Target, A-type ATP synthase subunit F (possibly one domain of it): MRVALVADFDTAIGFKLAGLKEVYAVTDGRQAEEVINKLTKNAEIGIIIITESLANQIRQYIKEKLYERLIPIIVEIPDKKWAPTAMEFIKDIVKRTIGIELLIG
Starting binder, an 89-residue minibinder: GNVAIPVAIAALNRKTKIGVHIMILYKKKGDNWVPIYAKVFAEKNLSPSELVERMRKNAKEFEKKGGKEFKKEAKEFKKQVEEIAEVLQ

Computed backbone of the complex, before any changes:
């Protein structure tokens, strides 16, 4: 099982340097949707990590195309607009992800 | 500022039992928060206790790598792991 990341350039660089192999830097929701379409055709990818702002731009696509799938699991992370209130952001992510408990300490 | 903010995220899917643990250390650069460290762990068929054990291992690995420079951040990652563990177990 493999993990892919779809994010802005700065976030993508950080994860690539951390050793994540499937890293896709995109500039907007349209590009994110194109990448995710390709990723969902690869059954080896079980998890897609996406930044919150990109996910918000494609929220309808996520609901219509990804929501019903058992895989990939969509995990949202903070991005450039992150603030000390990240706990509220994470609680919203849990509400959006069926069958997943997403926790921030 | 030079403040670095550690963020730990965990997820466990009840149907597939796919577990995820993500550790990110953000640092502010200009107007943006940029990751300067990240760790991603993902595995199938995890129990809650197995995921917790791996999260503790990941936080301990960060502590060793970060040394004195990131001692406070390592302590915070460990705290976040235990907070998540209380919810999972």
């Amino acid at each position: 099982m493999r993990v892919a990341l779809v994010a802005d350039f700065d976030t993508a660089i950080g994860f690539k340097l951390a050793g994540l192999k499937e890293v896709y830097a995109v500039t907007d929701g349209r590009q994110a949707e194109e990448v995710i379409n390709k990723l969902t055709k690869n059954a080896e990818i079980g998890i897609i990590i996406i930044t919150e702002s990109l996910a918000n731009q494609i929220r309808q696509y996520i609901k219509e195309k990804l929501y019903e799938r058992l895989i990939p699991i969509i995990v949202e992370i903070p991005d450039k607009k992150w603030a000390p209130t990240a706990m509220e952001f994470i609680k919203d992510i849990v509400k959006r992800t069926i069958g997943i408990e997403l926790l921030i300490g | 500022g030079n403040v670095a903010i550690p963020v730990a995220i965990a997820a466990l899917n009840r149907k597939t039992k796919i577990g995820v643990h993500i550790m990110i250390l953000y640092k502010k650069k200009g107007d943006n928060w940029v990751p300067i460290y990240a760790k991603v762990f993902a595995e199938k068929n995890l129990s809650p206790s197995e995921l917790v054990e791996r999260m503790r291992k990941n936080a301990k690995e960060f502590e060793k790598k970060g040394g004195k420079e990131f001692k406070k951040e390592a302590k915070e990652f460990k705290k976040q792991v235990e907070e998540i563990a209380e919810v999972l177990q």

A-type ATP synthases are rotary enzymes that make ATP, and subunit F is part of their central stalk. Structures here were modelled, and whether an edit helped, hurt or changed nothing was likewise decided by computation, not by experiment.

The site on the target was largely nonpolar. In the starting model, three strands and the second helix of the binder covered it. On strand 1, the binder's Ile5 lay against the target's Trp82, Ile9 against Ile77, Leu102 and Ile104, and Asn13 against Ile73 and Ile100. Strand 2 supplied Ile18, Val20, Ile22 and Ile24, which met the target's Met1, Phe15, Ile47, Ile49, Ile73 and Ile77. Strand 3 placed Trp33 at Trp82, Ala38 at Phe15, and Val40 at Val3, Phe15 and Ile49. Helix 2 lay along the end of the target chain, from Leu103 to Gly105. Each variant below was compared with the parent, the best design up to that point.

**Variant 1: A38K and A42M**

Both edits enlarged small strand 3 residues, and together they were predicted to be severely damaging, so the parent stayed. Ala38 had packed against the target's Phe15, while Ala42 had only skirted Met1, Val3 and Ile47. With Lys38 and Met42 the model found no reliable placement for either side chain. A long, charged lysine is probably a poor match for the space beside Phe15, though the share of each edit is unknown.

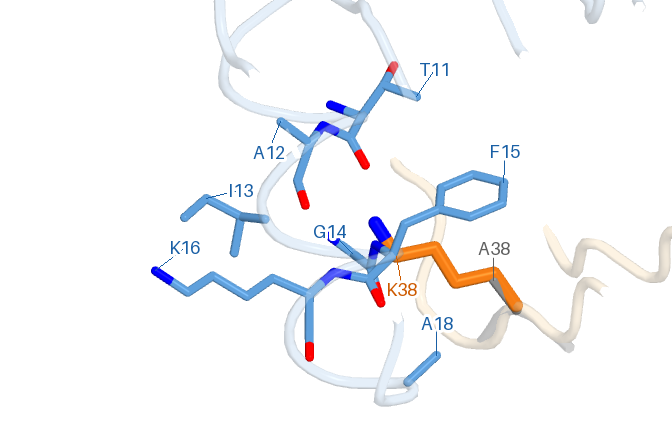
Close-up of A38K laid onto the earlier design's pose, with the old side chain in gray, the new one in orange and target residues including Thr11, Phe15 and Ala18 in blue. The close-ups each come from a single predicted structure, whose polar contacts are dashed; some don't hold up in repeat predictions, and the text doesn't count them.

**Variant 2: K44E and E83I**

K44E reversed a charge on strand 3, and E83I replaced a charge on helix 2 with an aliphatic side chain. The pair was predicted to be advantageous and became the new parent. Glu44 stayed against the target's Met1, as Lys44 had. Glu83 had touched Gly105, whereas Ile83 held no steady contact. Elsewhere, the binder's Pro35 gained Phe15. An uncharged side chain may suit helix 2 better beside this nonpolar surface, but the contacts do not prove it, and the two edits were not separated.

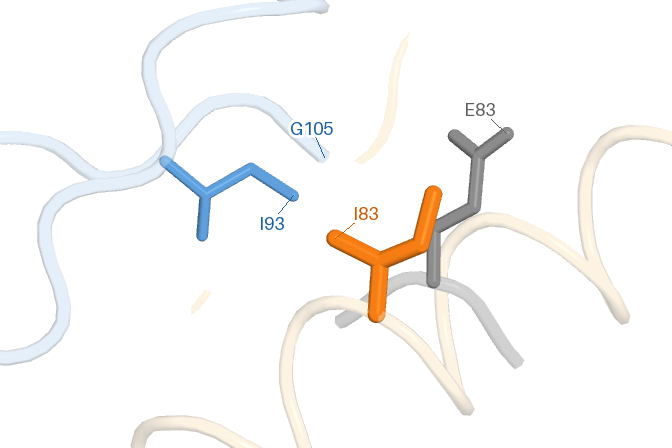
Close-up of E83I on helix 2, with the target's Ile93 and Gly105.

**Variant 3: I9V and T16V**

I9V shortened a strand 1 side chain, and T16V made a loop residue nonpolar. The modelled interaction got weaker, and the parent was kept. Val9 held the target's Ile77 but lost Leu102, and the binder's Val7 lost Trp82. Position 16 rested on Leu70 either way. In this pose the shorter Val9 perhaps could not reach Leu102, although T16V may have contributed too.

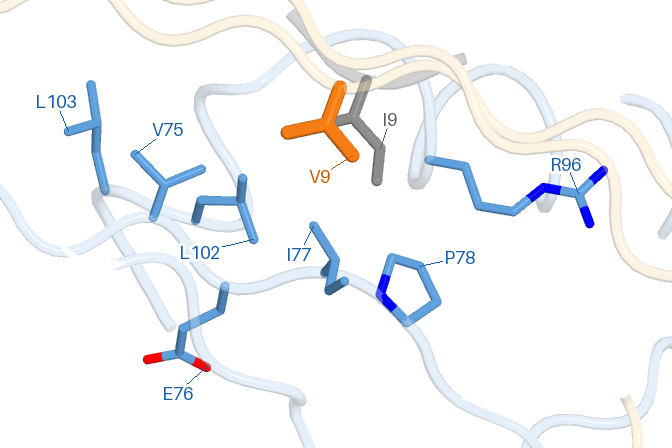
Close-up of I9V on strand 1, with target residues including Ile77, Arg96 and Leu102.

**Variant 4: Q80M and I83K**

These helix 2 edits exchanged a polar side chain for a nonpolar one at 80 and did the reverse at 83. Together they were predicted to be badly damaging; the parent did not change. The listed contacts barely explain this: Met80 touched the target's Gly105 just as Gln80 had, and neither Ile83 nor Lys83 made a steady contact. One possibility is that a positive charge at 83 was unwelcome near the nonpolar target helix.

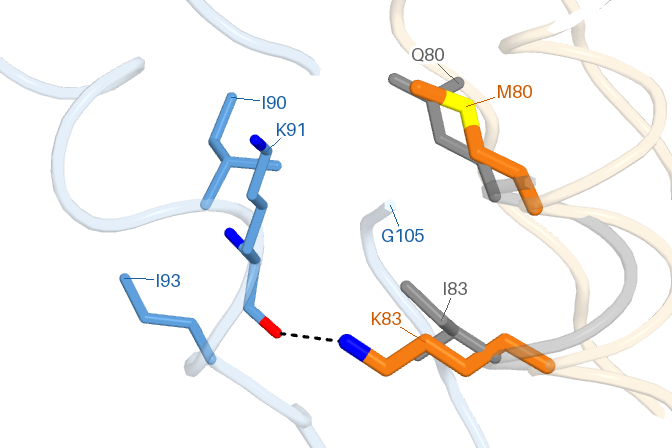
Close-up of Q80M and I83K on helix 2, with the target's Ile90, Lys91, Ile93 and Gly105.

**Variant 5: W33Y**

This single edit put a smaller aromatic ring on strand 3, and it was predicted to be highly damaging, leaving the parent in place. Trp33 had paired backbone to backbone with the target's Lys80, hydrogen-bonded through its side chain to the backbone of Trp82, and packed against Pro84. Tyr33 kept only a marginal approach to Lys80. The binder's Ile9, Lys15 and Pro35 also lost Leu102, Leu70 and Phe15, respectively. In this pose, tyrosine was probably too small to replace what tryptophan covered.

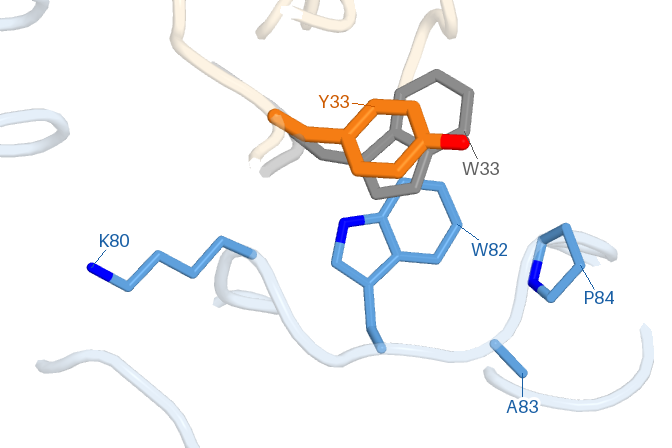
Close-up of W33Y on strand 3, with the target's Lys80, Trp82, Ala83 and Pro84.

**Variant 6: N13M, V20L and I84Y**

One edit fell on strand 1, one on strand 2 and one on helix 2. The modelled interaction became far weaker, and the parent was retained. Asn13 had packed on the target's Ile73, Val20 on Ile47 and Ile84 on Gly105; none of the replacements could be placed with confidence. All three edits added bulk, which may have been more than the interface could absorb, but the harm cannot be assigned to any one of them.

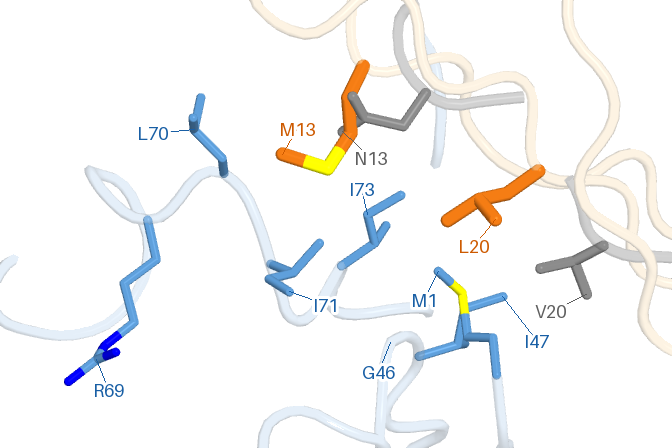
Close-up of N13M and V20L, with target residues including Met1, Ile47, Leu70 and Ile73.

**Variant 7: A8Q, A11S and L12A**

All three edits were on strand 1, and the set was predicted to be strongly damaging, so the parent carried on. In the parent, the backbone of Ala8 paired with that of the target's Gly105, and the backbone of Leu12 hydrogen-bonded to Thr97; Ala11 had no steady contact. None of the new residues had a dependable position in the model. Because those hydrogen bonds came from the backbone, the contacts do not show which side chain was at fault.

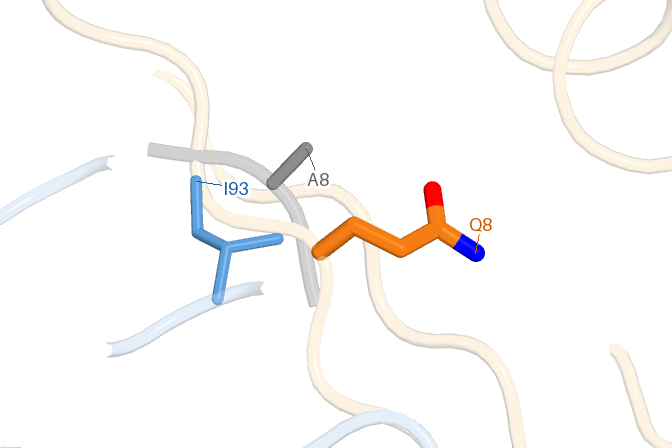
Close-up of A8Q on strand 1, with the target's Ile93.

**Variant 8: D31Q, Q80H and I84V**

D31Q removed a charge from a loop, while Q80H and I84V altered helix 2. The combination was predicted to be heavily damaging, and the parent remained. Gln31 lost Asp31's marginal approach to the target's Lys80. His80 left Gly105 for Ile90, and Val84 lost Gly105 altogether. New contacts did form, from the binder's Arg14 to Glu101 and from Pro35 to Gly14, yet they did not compensate. The shorter valine may have left a gap at 84, but no edit was isolated.

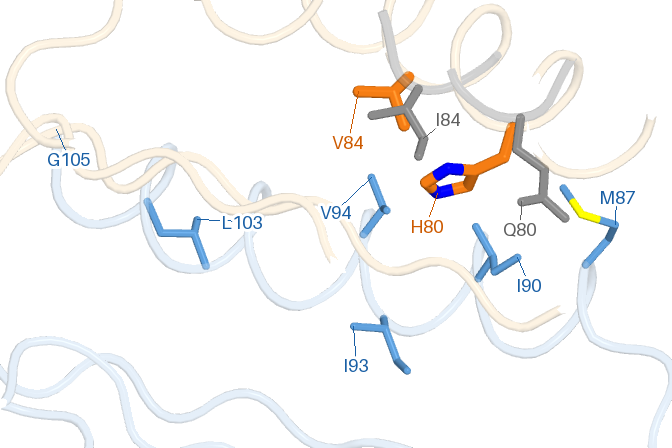
Close-up of Q80H and I84V on helix 2, with target residues including Ile90, Ile93, Leu103 and Gly105.

**Variant 9: L12I and L88F**

A strand 1 leucine became isoleucine, and a helix 2 leucine became phenylalanine. The prediction was of a much weaker interaction, and the parent was unchanged. Position 12 lost its backbone hydrogen bond to the target's Thr97 and packed on Glu101 instead. Phe88 met Ile98 and Glu101, where Leu88 had only approached Leu103. The binder's Ile9 exchanged Leu102 for Ile93. More contact was not better here, perhaps because both new nonpolar side chains lay against a charged glutamate.

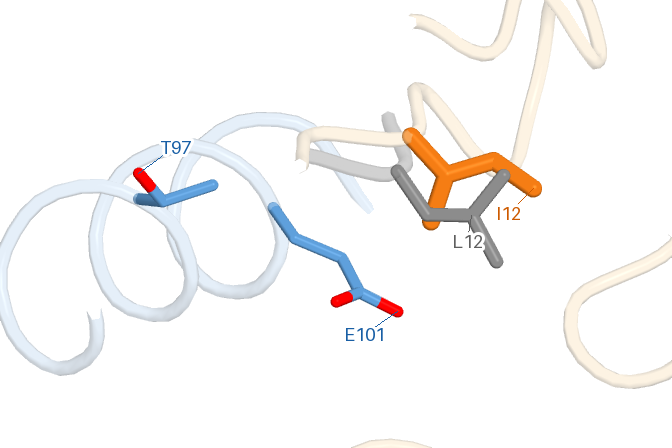
Close-up of L12I on strand 1, with the target's Thr97 and Glu101.

**Variant 10: A11K**

This edit, made alone, gave strand 1 a long, positively charged side chain. It was predicted to be damaging, and the parent was kept. Ala11 had made no steady contact, whereas Lys11 packed on the target's Ile73 and hydrogen-bonded through its side chain to the backbone of Ile74. The whole pose shifted, and the binder's Ile9 lost Leu102. The new contacts look favorable, so they do not explain the decline.

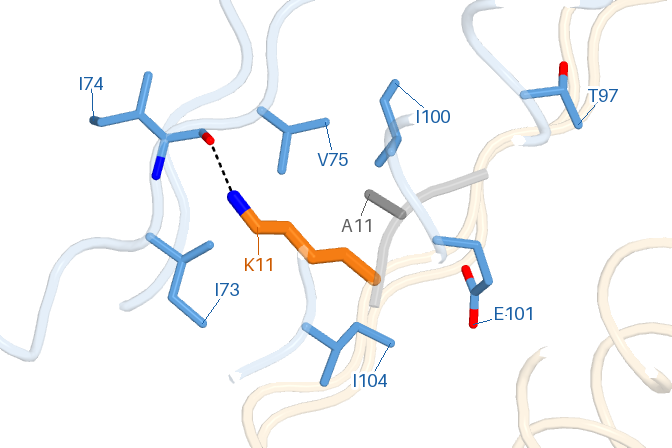
Close-up of A11K on strand 1, with target residues including Ile73, Ile74, Val75 and Glu101.

**Variant 11: I9L and T16L**

Leucine replaced isoleucine on strand 1 and threonine in the loop. The pair was predicted to be damaging, and the parent held its place. Leu9 kept the target's Ile77 but traded Leu102 for Ile104. Leu16 still rested on Leu70, yet the binder's Lys15 lost that same residue and Pro35 lost Phe15. Leucine matches isoleucine in size but branches differently, which may have suited this spot less; T16L could equally have mattered.

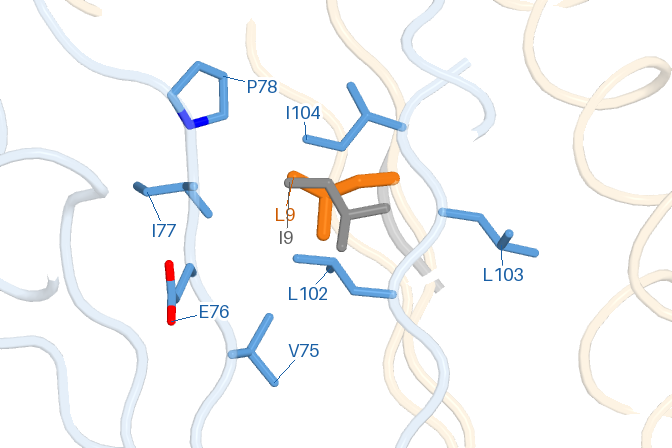
Close-up of I9L on strand 1, with target residues including Ile77, Leu102 and Ile104.

**Variant 12: I5V and V87A**

Both edits trimmed nonpolar side chains, one on strand 1 and one on helix 2. They were predicted to be tolerated, with essentially no change, and the parent was not replaced. Val5 kept both of Ile5's partners, the target's Trp82 and Pro84. Val87 had held no steady contact, and Ala87 came only marginally near Leu103. The binder's Ile9 lost Leu102. Such small trims probably left the nonpolar character of the surface intact.

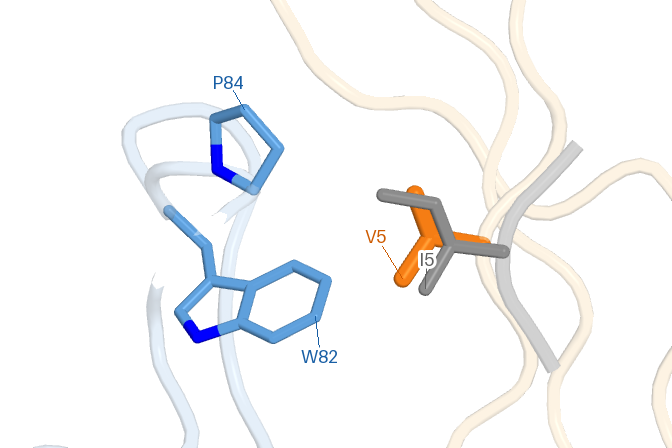
Close-up of I5V on strand 1, with the target's Trp82 and Pro84.

**Variant 13: A11K, L12Y and W33Y**

Two strand 1 edits were joined to one on strand 3. The set was predicted to be advantageous and became the new parent, although A11K and W33Y had each been predicted to be damaging alone. Lys11 hydrogen-bonded through its side chain to the backbone of the target's Ile74. Tyr12 lost the backbone bond to Thr97 and gained no steady contact, while Tyr33 gave up Trp33's contacts for Lys81. The pose shifted: the binder's Ile9 left Leu102 for Arg96, Ile22 gained Val75 and Gln80 gained Phe89. The benefit may lie in this new arrangement, and it belongs to the set.

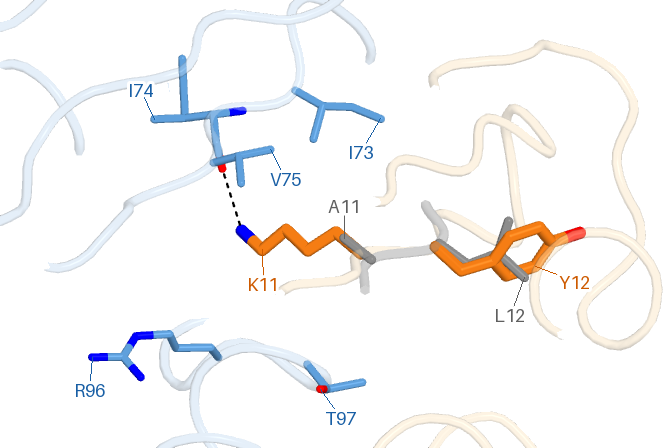
Close-up of A11K and L12Y on strand 1, with the target's Ile73, Ile74, Val75, Arg96 and Thr97.

**Variant 14: T16L, I22L and E44F**

These edits touched the loop, strand 2 and strand 3. Together they were predicted to be very damaging, and the parent stood. Leu22 kept the target's Ile49 but lost Phe15 and Val75. Leu16 held Leu70 and added Ile71, while Phe44 only grazed Met1, where Glu44 had packed. The binder's Tyr33 gained Trp82, but Lys15, Ile18 and Ile83 lost Leu70, Ile47 and Ile93. The different branching of leucine may have fitted poorly at 22, though the other edits could share the blame.

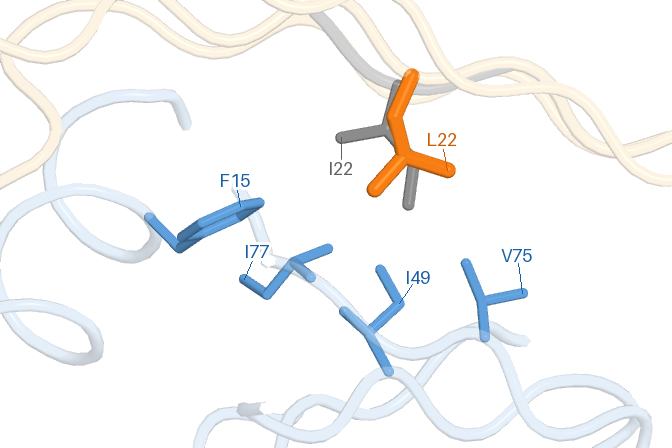
Close-up of I22L on strand 2, with the target's Phe15, Ile49, Val75 and Ile77.

**Variant 15: I83Y**

A single helix 2 edit replaced isoleucine with a larger aromatic residue. The modelled interaction got weaker, and the parent was preserved. Ile83 had by now settled on the target's Ile90 and Ile93; Tyr83 packed on Val94 instead. Tyr33 gained backbone pairing with Lys80, but the binder's Val20 lost Val75, and Val87 and Leu88 both lost Thr97. The bulkier ring probably fitted less well between the helices.

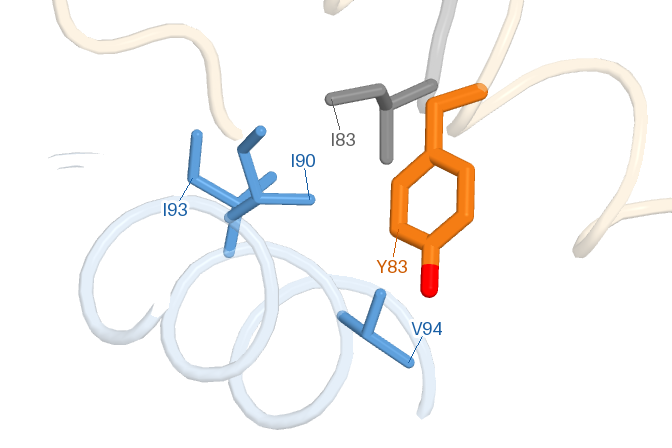
Close-up of I83Y on helix 2, with the target's Ile90, Ile93 and Val94.

**Variant 16: A10H**

Here one small strand 1 residue became a histidine. The edit was predicted to be severely damaging, and the parent was not displaced. Ala10 had only approached the target's Arg96 and Thr97, whereas His10 packed on Thr97 and hydrogen-bonded to Glu101. The binder's Lys11 gained Ile73, but Ile9, Lys15 and Ile18 lost Arg96, Leu70 and Ile47. The larger side chain may have crowded a tight spot, at a cost its own hydrogen bond did not repay.

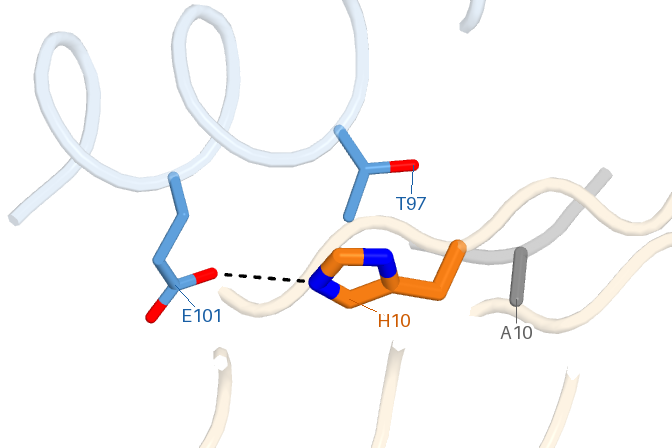
Close-up of A10H on strand 1, with the target's Thr97 and Glu101.

**Variant 17: I9V**

This edit, seen earlier beside T16V, was now made alone in a different parent. It was predicted to be advantageous and was carried forward. Val9 kept both of Ile9's partners, the target's Ile77 and Arg96. The binder's Ile22 exchanged Val75 for Ile77, while Pro35 lost Phe15 and Val40 lost Val3. Leu102, lost in the earlier variant, was no longer a partner of position 9, so the shorter side chain may have had less to give up.

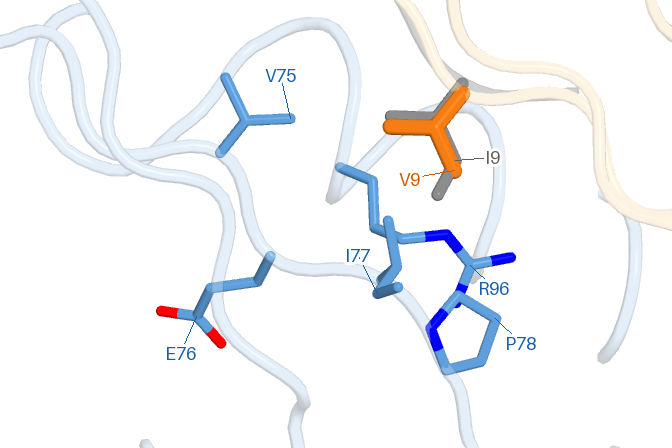
Close-up of I9V on strand 1, with target residues including Ile77, Pro78 and Arg96.

**The resulting design**

The product of variant 17 was the best design overall, predicted to be far better than the starting binder. It carried I9V, A11K, L12Y, W33Y, K44E and E83I.

Final binder: GNVAIPVAVAKYNRKTKIGVHIMILYKKKGDNYVPIYAKVFAEENLSPSELVERMRKNAKEFEKKGGKEFKKEAKEFKKQVEIIAEVLQ

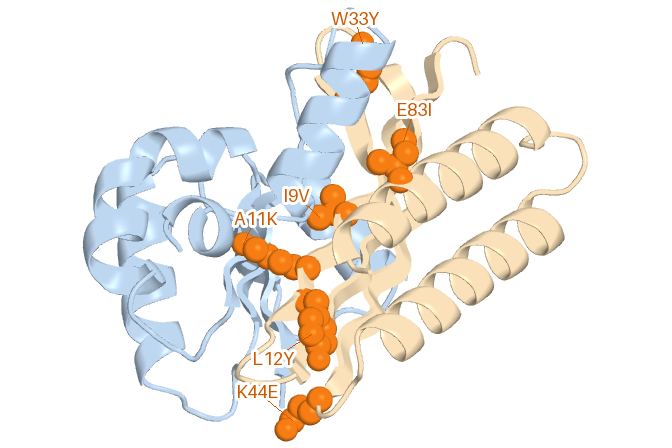
The whole final complex, with the target in pale blue, the binder in pale orange and the side chains that differ from the start as orange spheres.

**What this target wants from a binder**

The predictions favor a nonpolar face on strands 1 and 2. In the final model, the binder's Ile18, Val20, Ile22 and Ile24 covered the target's Met1, Phe15, Ile47, Ile49, Ile73, Val75 and Ile77, while Ile5 and Val7 met Trp82. Branched aliphatic side chains served these positions; leucine at 20 or 22 appeared only in damaging sets. Valine was favored at 9 in the final arrangement, but not in the earlier pose alongside T16V.

Small residues appear to be needed at 10 and probably at 38, where alanine faced Phe15. Histidine at 10 was damaging by itself, while lysine at 38 was tested only with A42M.

On helix 2, isoleucine at 83 packed on the target's Ile90 and Ile93. Tyrosine there was damaging alone, and lysine was damaging alongside Q80M. Isoleucine at 84 met Ile93, and its replacements, tyrosine and valine, occurred only in damaging combinations.

Lysine at 11 and tyrosine at 33 depended on context: each was damaging alone in the earlier parent, yet both belonged to an advantageous set with L12Y. They are best treated as a group. Glutamate at 44 was accepted beside Met1, but its own effect was never isolated.

The predictions advise against bulk in tight places, charge facing the nonpolar target helix, and judging an edit by its new contacts alone.